# Tuning a nanobody against diguanylate cyclase

The target was a diguanylate cyclase from Pseudomonadota.

Target sequence: MPVWAALNAVRDGSARITHYIATWFDISARKADEQRISHLAQHDVRTDLPNRALCVERLRLALQQADRHKRRLAVLFIDLDRFKNINDSLGHHIGDAVLRSVSSQLQRGVRSGDTVSRMGGDEFVVILNQP

Starting nanobody, numbered sequentially rather than by an antibody scheme: QVQLVETGGGLVQAGGSLRLSCAASGNLSGVNRMGWYRQAPGKQRELVAAIFPLDVILYADSVQGRFTISRDNAKNAVYLQMNSLTPEDTAVYFCNARILRDRRTGDTDDYWGQGTQVTVSS

Here is the predicted structure of the unmutated complex.
């Protein structure tokens, strides 16, 4: 458990030490907050998939690795038909359920080194490092 | 807001070439893709070619090897070079940009040009 601690002497008017104050902070909550903030900055709130920014970062790394190892990668761009109609007619709660269902289906179809992301709207991107 | 203006359409003989241009203006930050769609009479609008972040390019199977999409970031322009045209390429061609409007919600906006007619005669 990460902690920060300080020990300070308390002195009277003649500069004699009368007692010590020990202060410590459990920085585990700060580390958890930093990880949660980073996760929120990089993941889509509706599906918890990588967002556009993380997708682009992972695509850049995958392209660099593919070039270095003289390998190919595949990138799938997937749009959902009629998703705007679903949102408009059935409401955003149902639309969000559709997005999460698609997310789950795509994640089951890939391996641990692959990326499934939501770029926004009804657009998903899948990066397959070893197609 | 983003405005897209296509130029370069026209009438051409089969086997010929055309180059379409799309000039973009406005705020282009957050672009998820730019590209070209086409719609022939009686058919649904279909993707022809798109440029994604990091210049990842996608072509429809029907145009692969004949069409080339490119962009000039200094001019905010996207081009479609169309070679070896056939009558089946006859359509209205639309420039498209999809932009992430809200990173938190994932909301996007689609912007479309007015379209430019390409007619390929036999």
């Amino acid at each position: 458990m990460p902690v920060w601690a300080a020990l300070n002497a308390v002195r009277d008017g003649s500069a004699r030490i009368t007692h010590y104050i020990a202060t410590w902070f459990d920085i585990s909550a700060r580390k958890a907050d930093e990880q949660r903030i980073s996760h929120l900055a990089q993941h889509d709130v509706r599906t918890d998939l990588p967002n556009r920014a993380l997708c682009v970062e992972r695509l850049r790394l995958a392209l660099q690795q593919a070039d270095r190892h003289k390998r190919r990668l595949a990138v799938l761009f997937i749009d959902l038909d009629r998703f705007k109609n679903i949102n408009d007619s059935l409401g955003h709660h149902i639309g969000d359920a559709v997005l999460r269902s698609v997310s789950s289906q795509l994640q089951r179809g890939v391996r641990s080194g692959d990326t499934v992301s939501r770029m926004g709207g009804d657009e998903f991107v899948v990066i397959l490092n070893q197609p | 807001q983003v405005q897209l203006v296509e130029t370069g359409g026209g009438l051409v003989q089969a086997g010929g070439s055309l180059r379409l241009s799309c000039a973009a203006s406005g705020n282009l930050s957050g672009v998820n893709r730019m590209g070209w769609y086409r719609q022939a009479p009686g058919k649904q609008r279909e993707l022809v070619a798109a440029i994604f972040p990091l210049d990842v390019i996608l072509y429809a199977d029907s145009v692969q090897g004949r069409f080339t999409i490119s962009r000039d970031n200094a001019k905010n322009a996207v081009y479609l070079q169309m070679n070896s045209l056939t009558p089946e390429d006859t359509a209205v061609y639309f420039c498209n940009a999809r932009i992430l409007r809200d990173r938190r919600t994932g909301d996007t906006d689609d912007y479309w040009g007015q379209g430019t007619q390409v007619t390929v005669s036999s």

Every structure and binding outcome described here came from computational prediction, and none was measured.

## F52H + P53I

The first mutant changed two neighbors in the binder's CDR2 loop: Phe52, which rested against target Phe77, and Pro53, which touched target Val56. Predicted binding was improved, and this became the current lead.

His52 kept the Phe77 contact, while Ile53 reached target Leu59 and Met119 as well as Val56. Isoleucine probably filled this hydrophobic patch better, though neither replacement was tested alone.

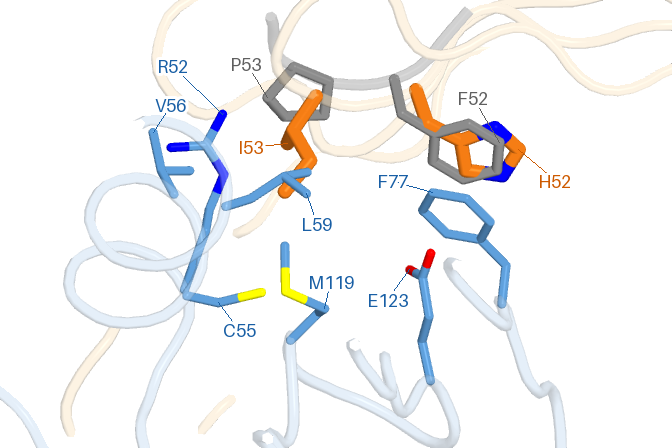
F52H and P53I near target Val56, Leu59, Phe77 and Met119, with old side chains in gray, new ones in orange and target residues in blue. Throughout, dashed lines are the polar contacts of just the one model drawn; the text follows the consensus of the predictions, so the two can differ.

## N32D + R104Y

In CDR1, Asn32 hydrogen-bonded to target Arg52, Glu123 and the backbone of Met119, while CDR3's Arg104 only grazed target Val45. The mutant was predicted to bind worse and was dropped.

Asp32 formed a salt bridge with Arg52 but lost its other partners, and binder Val31 lost its backbone hydrogen bond to that arginine. Tyr104 stayed peripheral. The likelier culprit was aspartate, whose side chain cannot donate hydrogen bonds and may be repelled by Glu123.

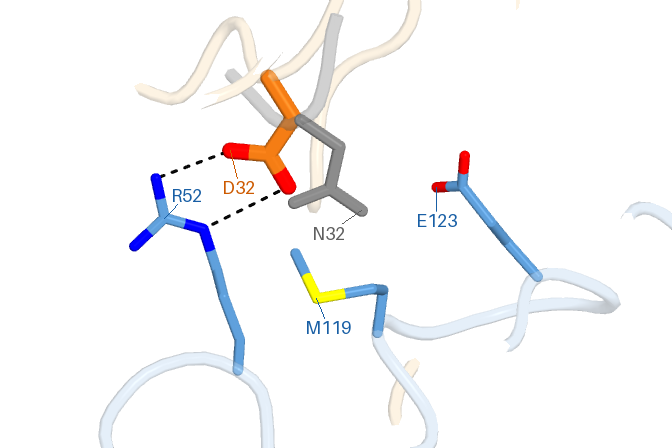
N32D beside target Arg52, Met119 and Glu123.

## R98S

Arg98 in CDR3 formed salt bridges with target Asp79 and Asp122. With serine there, predicted binding was essentially unchanged, and the current lead kept arginine.

Ser98 hydrogen-bonded to target Glu123, while binder Asn32 lost its own bond to that residue. The salt bridges apparently added little, perhaps because pairing charges means giving up their favorable interactions with water.

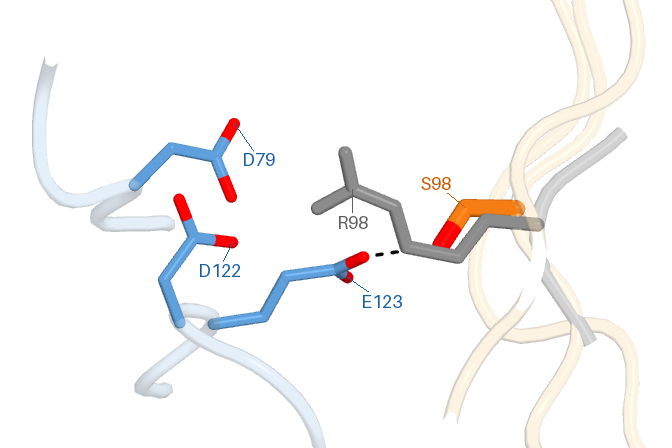
R98S with target Asp79, Asp122 and Glu123.

## R33S + I53S

Serine replaced both CDR1's Arg33, which paired with target Asp79, and CDR2's Ile53, which sat in the hydrophobic patch. Predicted binding was far weaker, so the current lead stood.

The mutant could not be placed reliably on the target. Losing a charge pair and a nonpolar anchor together could explain this, but their shares could not be separated.

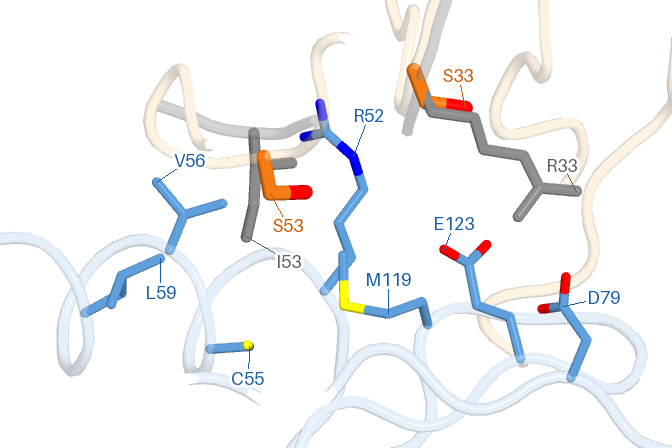
R33S and I53S laid onto the earlier design's pose, near target Val56, Leu59, Asp79 and Met119.

## R98P

Binder Arg98, the partner of target Asp79 and Asp122, next became proline. This replacement was expected to reduce affinity sharply and was not kept.

Pro98 only brushed target Glu123, and contacts shifted along CDR3: Leu100 left target Arg52, and Thr105 moved its backbone hydrogen bond from target Arg46 to Arg118. Since serine had removed the same salt bridges harmlessly, proline's constrained backbone probably distorted the loop.

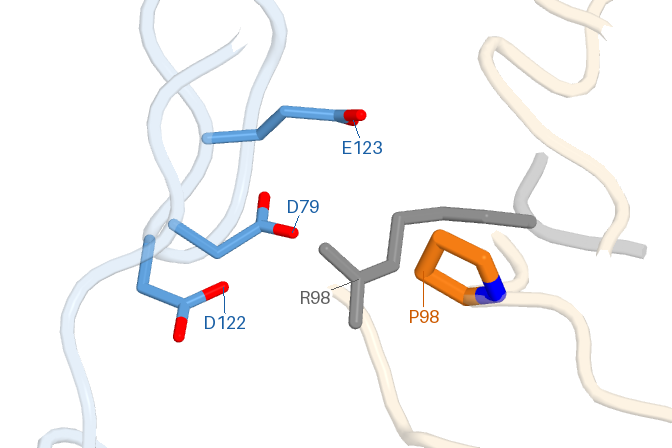
R98P near target Asp79, Asp122 and Glu123.

## R33Y + R98F

Aromatic rings replaced binder Arg33 and Arg98, which both paired with target Asp79, the latter also with Asp122. The mutant was predicted to bind much worse and was discarded.

No dependable binding orientation emerged. Arg98 had been dispensable on its own, which cast suspicion on the loss of Arg33, although two bulky rings may also have fitted this acidic surface poorly.

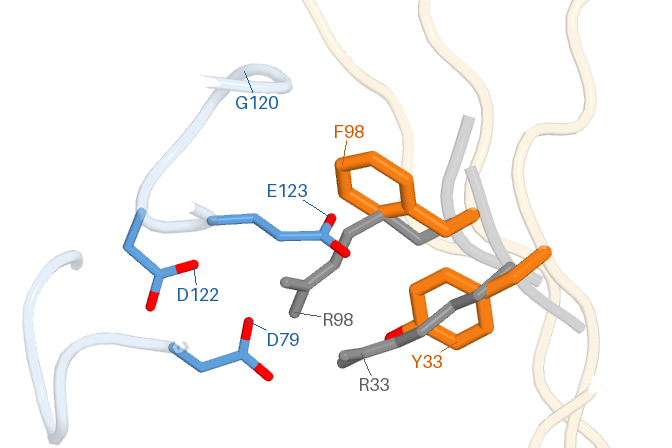
R33Y and R98F superimposed on the earlier design's pose, with target Asp79, Asp122 and Glu123.

## N32Y

This mutant changed only binder Asn32, whose hydrogen bonds linked target Arg52, Met119 and Glu123. Predicted binding was reduced, and asparagine stayed.

Tyr32 lay against Arg52 and Met119 and still bonded to Glu123, but the other hydrogen bonds disappeared, as did the one from binder Val31 to Arg52. Binder His52 gained contacts with Met119 and Glu123 without making up the difference. Together with the aspartate result, this suggested that the site suited a small, neutral amide.

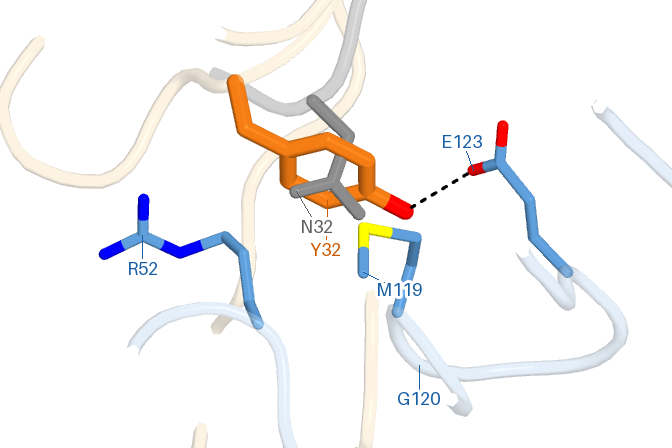
N32Y among target Arg52, Met119, Gly120 and Glu123.

## G30H + G106A

Binder Gly30 lay at the fringe of target Arg52, and binder Gly106 shared a backbone hydrogen bond with target Gly121. Replacing both was expected to enhance affinity, and the pair joined the current lead.

His30 still only skimmed Arg52, and Ala106 kept the backbone bond, so the contacts did not explain the gain. Removing flexible glycines may have helped the loops hold their bound shape.

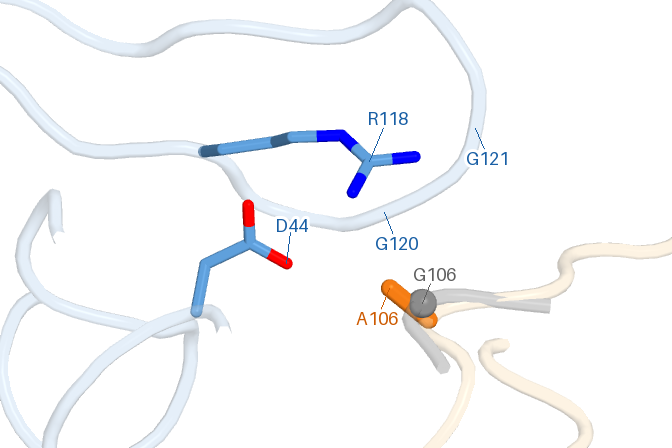
G106A beside target Asp44, Arg118, Gly120 and Gly121.

## H52W + R98Y

Binder His52 leaned on target Phe77, while binder Arg98 now reached target Asp79, Asp122 and Glu123. Predicted binding was weaker with the two aromatic replacements, and neither was retained.

The nanobody adopted a different pose, with Trp52 against target Leu63 and Leu73, and Tyr98 touching target Arg72 and bonding to the Leu73 backbone. One or both rings may have been too bulky for the original arrangement.

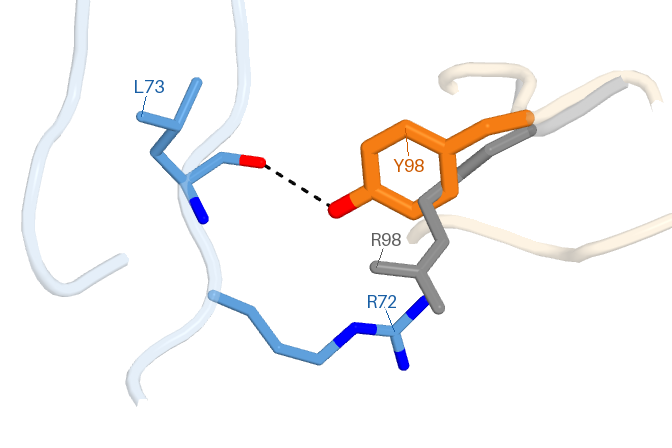
R98Y near target Arg72 and Leu73, with the old binder laid onto the new pose.

## L54E

Leu54 in CDR2 lay along a target helix, touching Val56, Leu59 and Arg60. The glutamate mutant was predicted to bind better and became the current lead.

Glu54 preserved those contacts and added a salt bridge to Arg60. It probably suited this border between nonpolar and charged surface because its methylene groups could still pack while its carboxylate met the arginine.

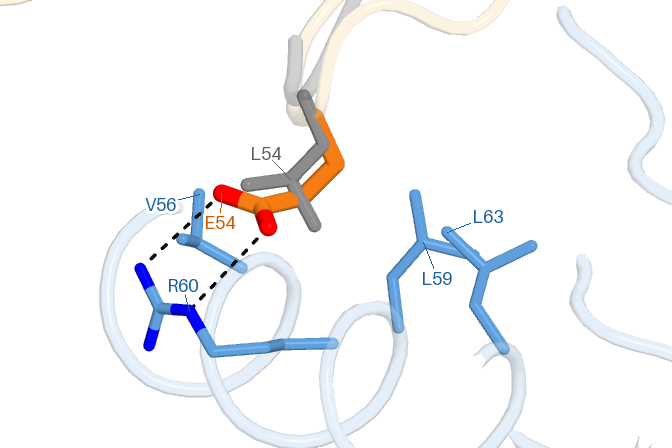
L54E against target Val56, Leu59, Arg60 and Leu63.

## V31L

Binder Val31 held target Arg52 through a backbone hydrogen bond. Leucine left predicted binding about the same, so valine remained.

Leu31 made the same bond. Because the contact used the main chain, a modest increase in side-chain size probably mattered little.

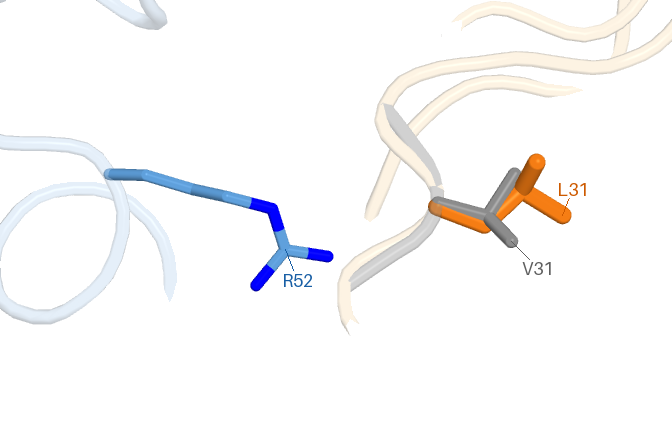
V31L next to target Arg52.

## L100A + T105I

Within CDR3, Leu100 pressed against target Arg52, and Thr105 made only glancing contact with target Arg46. Predicted binding was reduced, and the mutant was set aside.

Ala100 scarcely reached target Arg52 and Met119, while Ile105 made a backbone hydrogen bond to Arg46. The lost leucine packing plausibly outweighed that bond, although the two effects were not isolated.

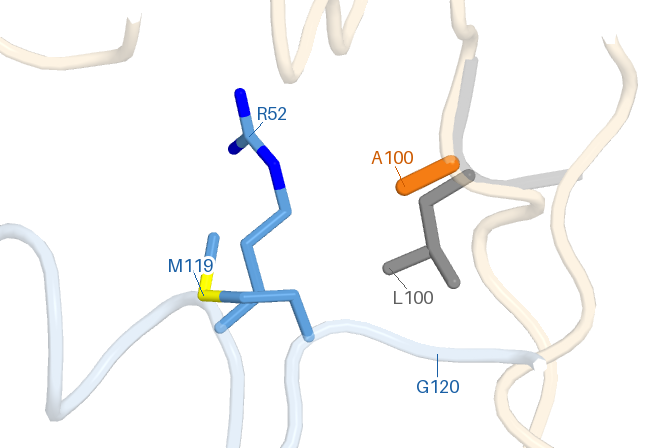
L100A with target Arg52, Met119 and Gly120.

## I53Y

Binder Ile53 nestled among target Val56, Leu59 and Met119. Tyrosine here was expected to reduce affinity greatly, and the current lead kept isoleucine.

The prediction gave no trustworthy pose from which to read contacts. A patch that accommodated proline and isoleucine probably lacked room for a large ring with a polar tip.

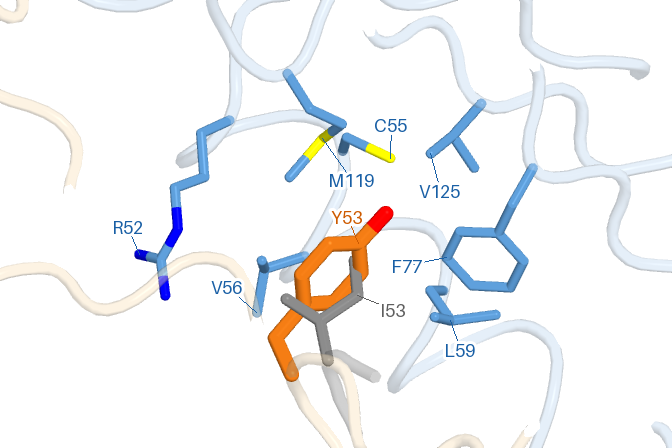
I53Y amid target Val56, Leu59, Phe77 and Met119.

## R33Q + L100W

This mutant altered binder Arg33, salt-bridged to target Asp79, and binder Leu100, in contact with target Arg52. Predicted binding was much weaker, and both replacements were dropped.

Again, the nanobody's placement was uncertain. Glutamine lacks arginine's charge and tryptophan is much larger than leucine, so either could have disrupted the interface.

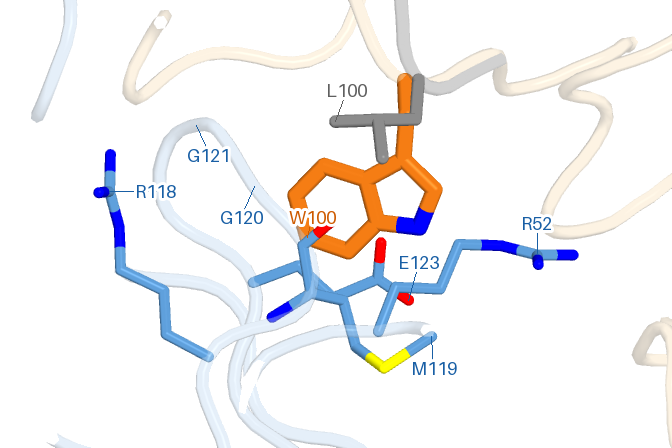
L100W overlaid on the earlier design's pose, near target Arg52, Arg118, Met119 and Gly120.

## L100M

Binder Leu100, resting on target Arg52, was exchanged for the similarly sized methionine. The mutant was predicted to bind worse, so leucine stayed.

Met100 still touched Arg52, leaving no clear explanation in the contacts. Leucine's branched, less flexible side chain may simply have fitted better.

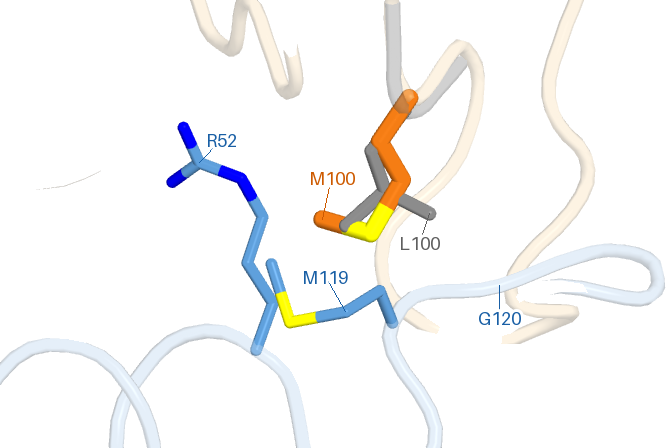
L100M beside target Arg52, Met119 and Gly120.

## R33L

Here binder Arg33, the partner of target Asp79, was replaced on its own. Predicted binding was greatly reduced, and the current lead was retained.

No convincing pose was found, just as with every other mutant lacking Arg33. This single replacement gave the clearest evidence that the arginine anchored the complex, probably through its salt bridge.

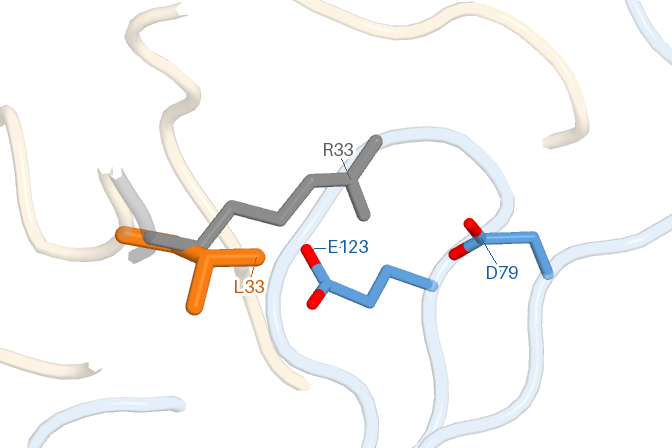
R33L placed on the earlier design's pose, with target Asp79 and Glu123.

## The final design

The best design carried G30H + F52H + P53I + L54E + G106A. It was predicted to bind far better than the starting nanobody, and its interface was modelled with confidence.

Final sequence: QVQLVETGGGLVQAGGSLRLSCAASGNLSHVNRMGWYRQAPGKQRELVAAIHIEDVILYADSVQGRFTISRDNAKNAVYLQMNSLTPEDTAVYFCNARILRDRRTADTDDYWGQGTQVTVSS

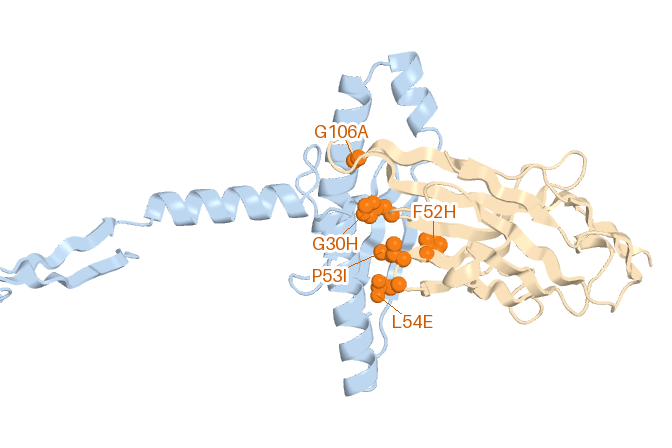
The whole final complex, with the target in pale blue, the binder in pale orange and the side chains that differ from the start as orange spheres.

## What this target wants from a binder

In CDR1, the predictions favored precise polar contacts: arginine at binder position 33 to pair with target Asp79, and asparagine at 32 to hydrogen-bond with target Arg52, Met119 and Glu123.

In CDR2, they favored a medium-sized aliphatic side chain at 53 for the target's Val56, Leu59 and Met119 patch, and glutamate at 54 to reach target Arg60. In CDR3, leucine at 100 was the preferred partner for target Arg52. Binder His52, His30 and Ala106 arrived in successful pairs, so their individual value remained uncertain.

Binder position 31 tolerated leucine, and 98 tolerated serine despite losing its salt bridges. The predictions argued against removing Arg33, putting tyrosine at 32 or 53, introducing proline at 98, or even swapping Leu100 for methionine. Every mutant that introduced phenylalanine, tyrosine or tryptophan fared worse, suggesting that this surface rewarded matched shape and charge more than added bulk.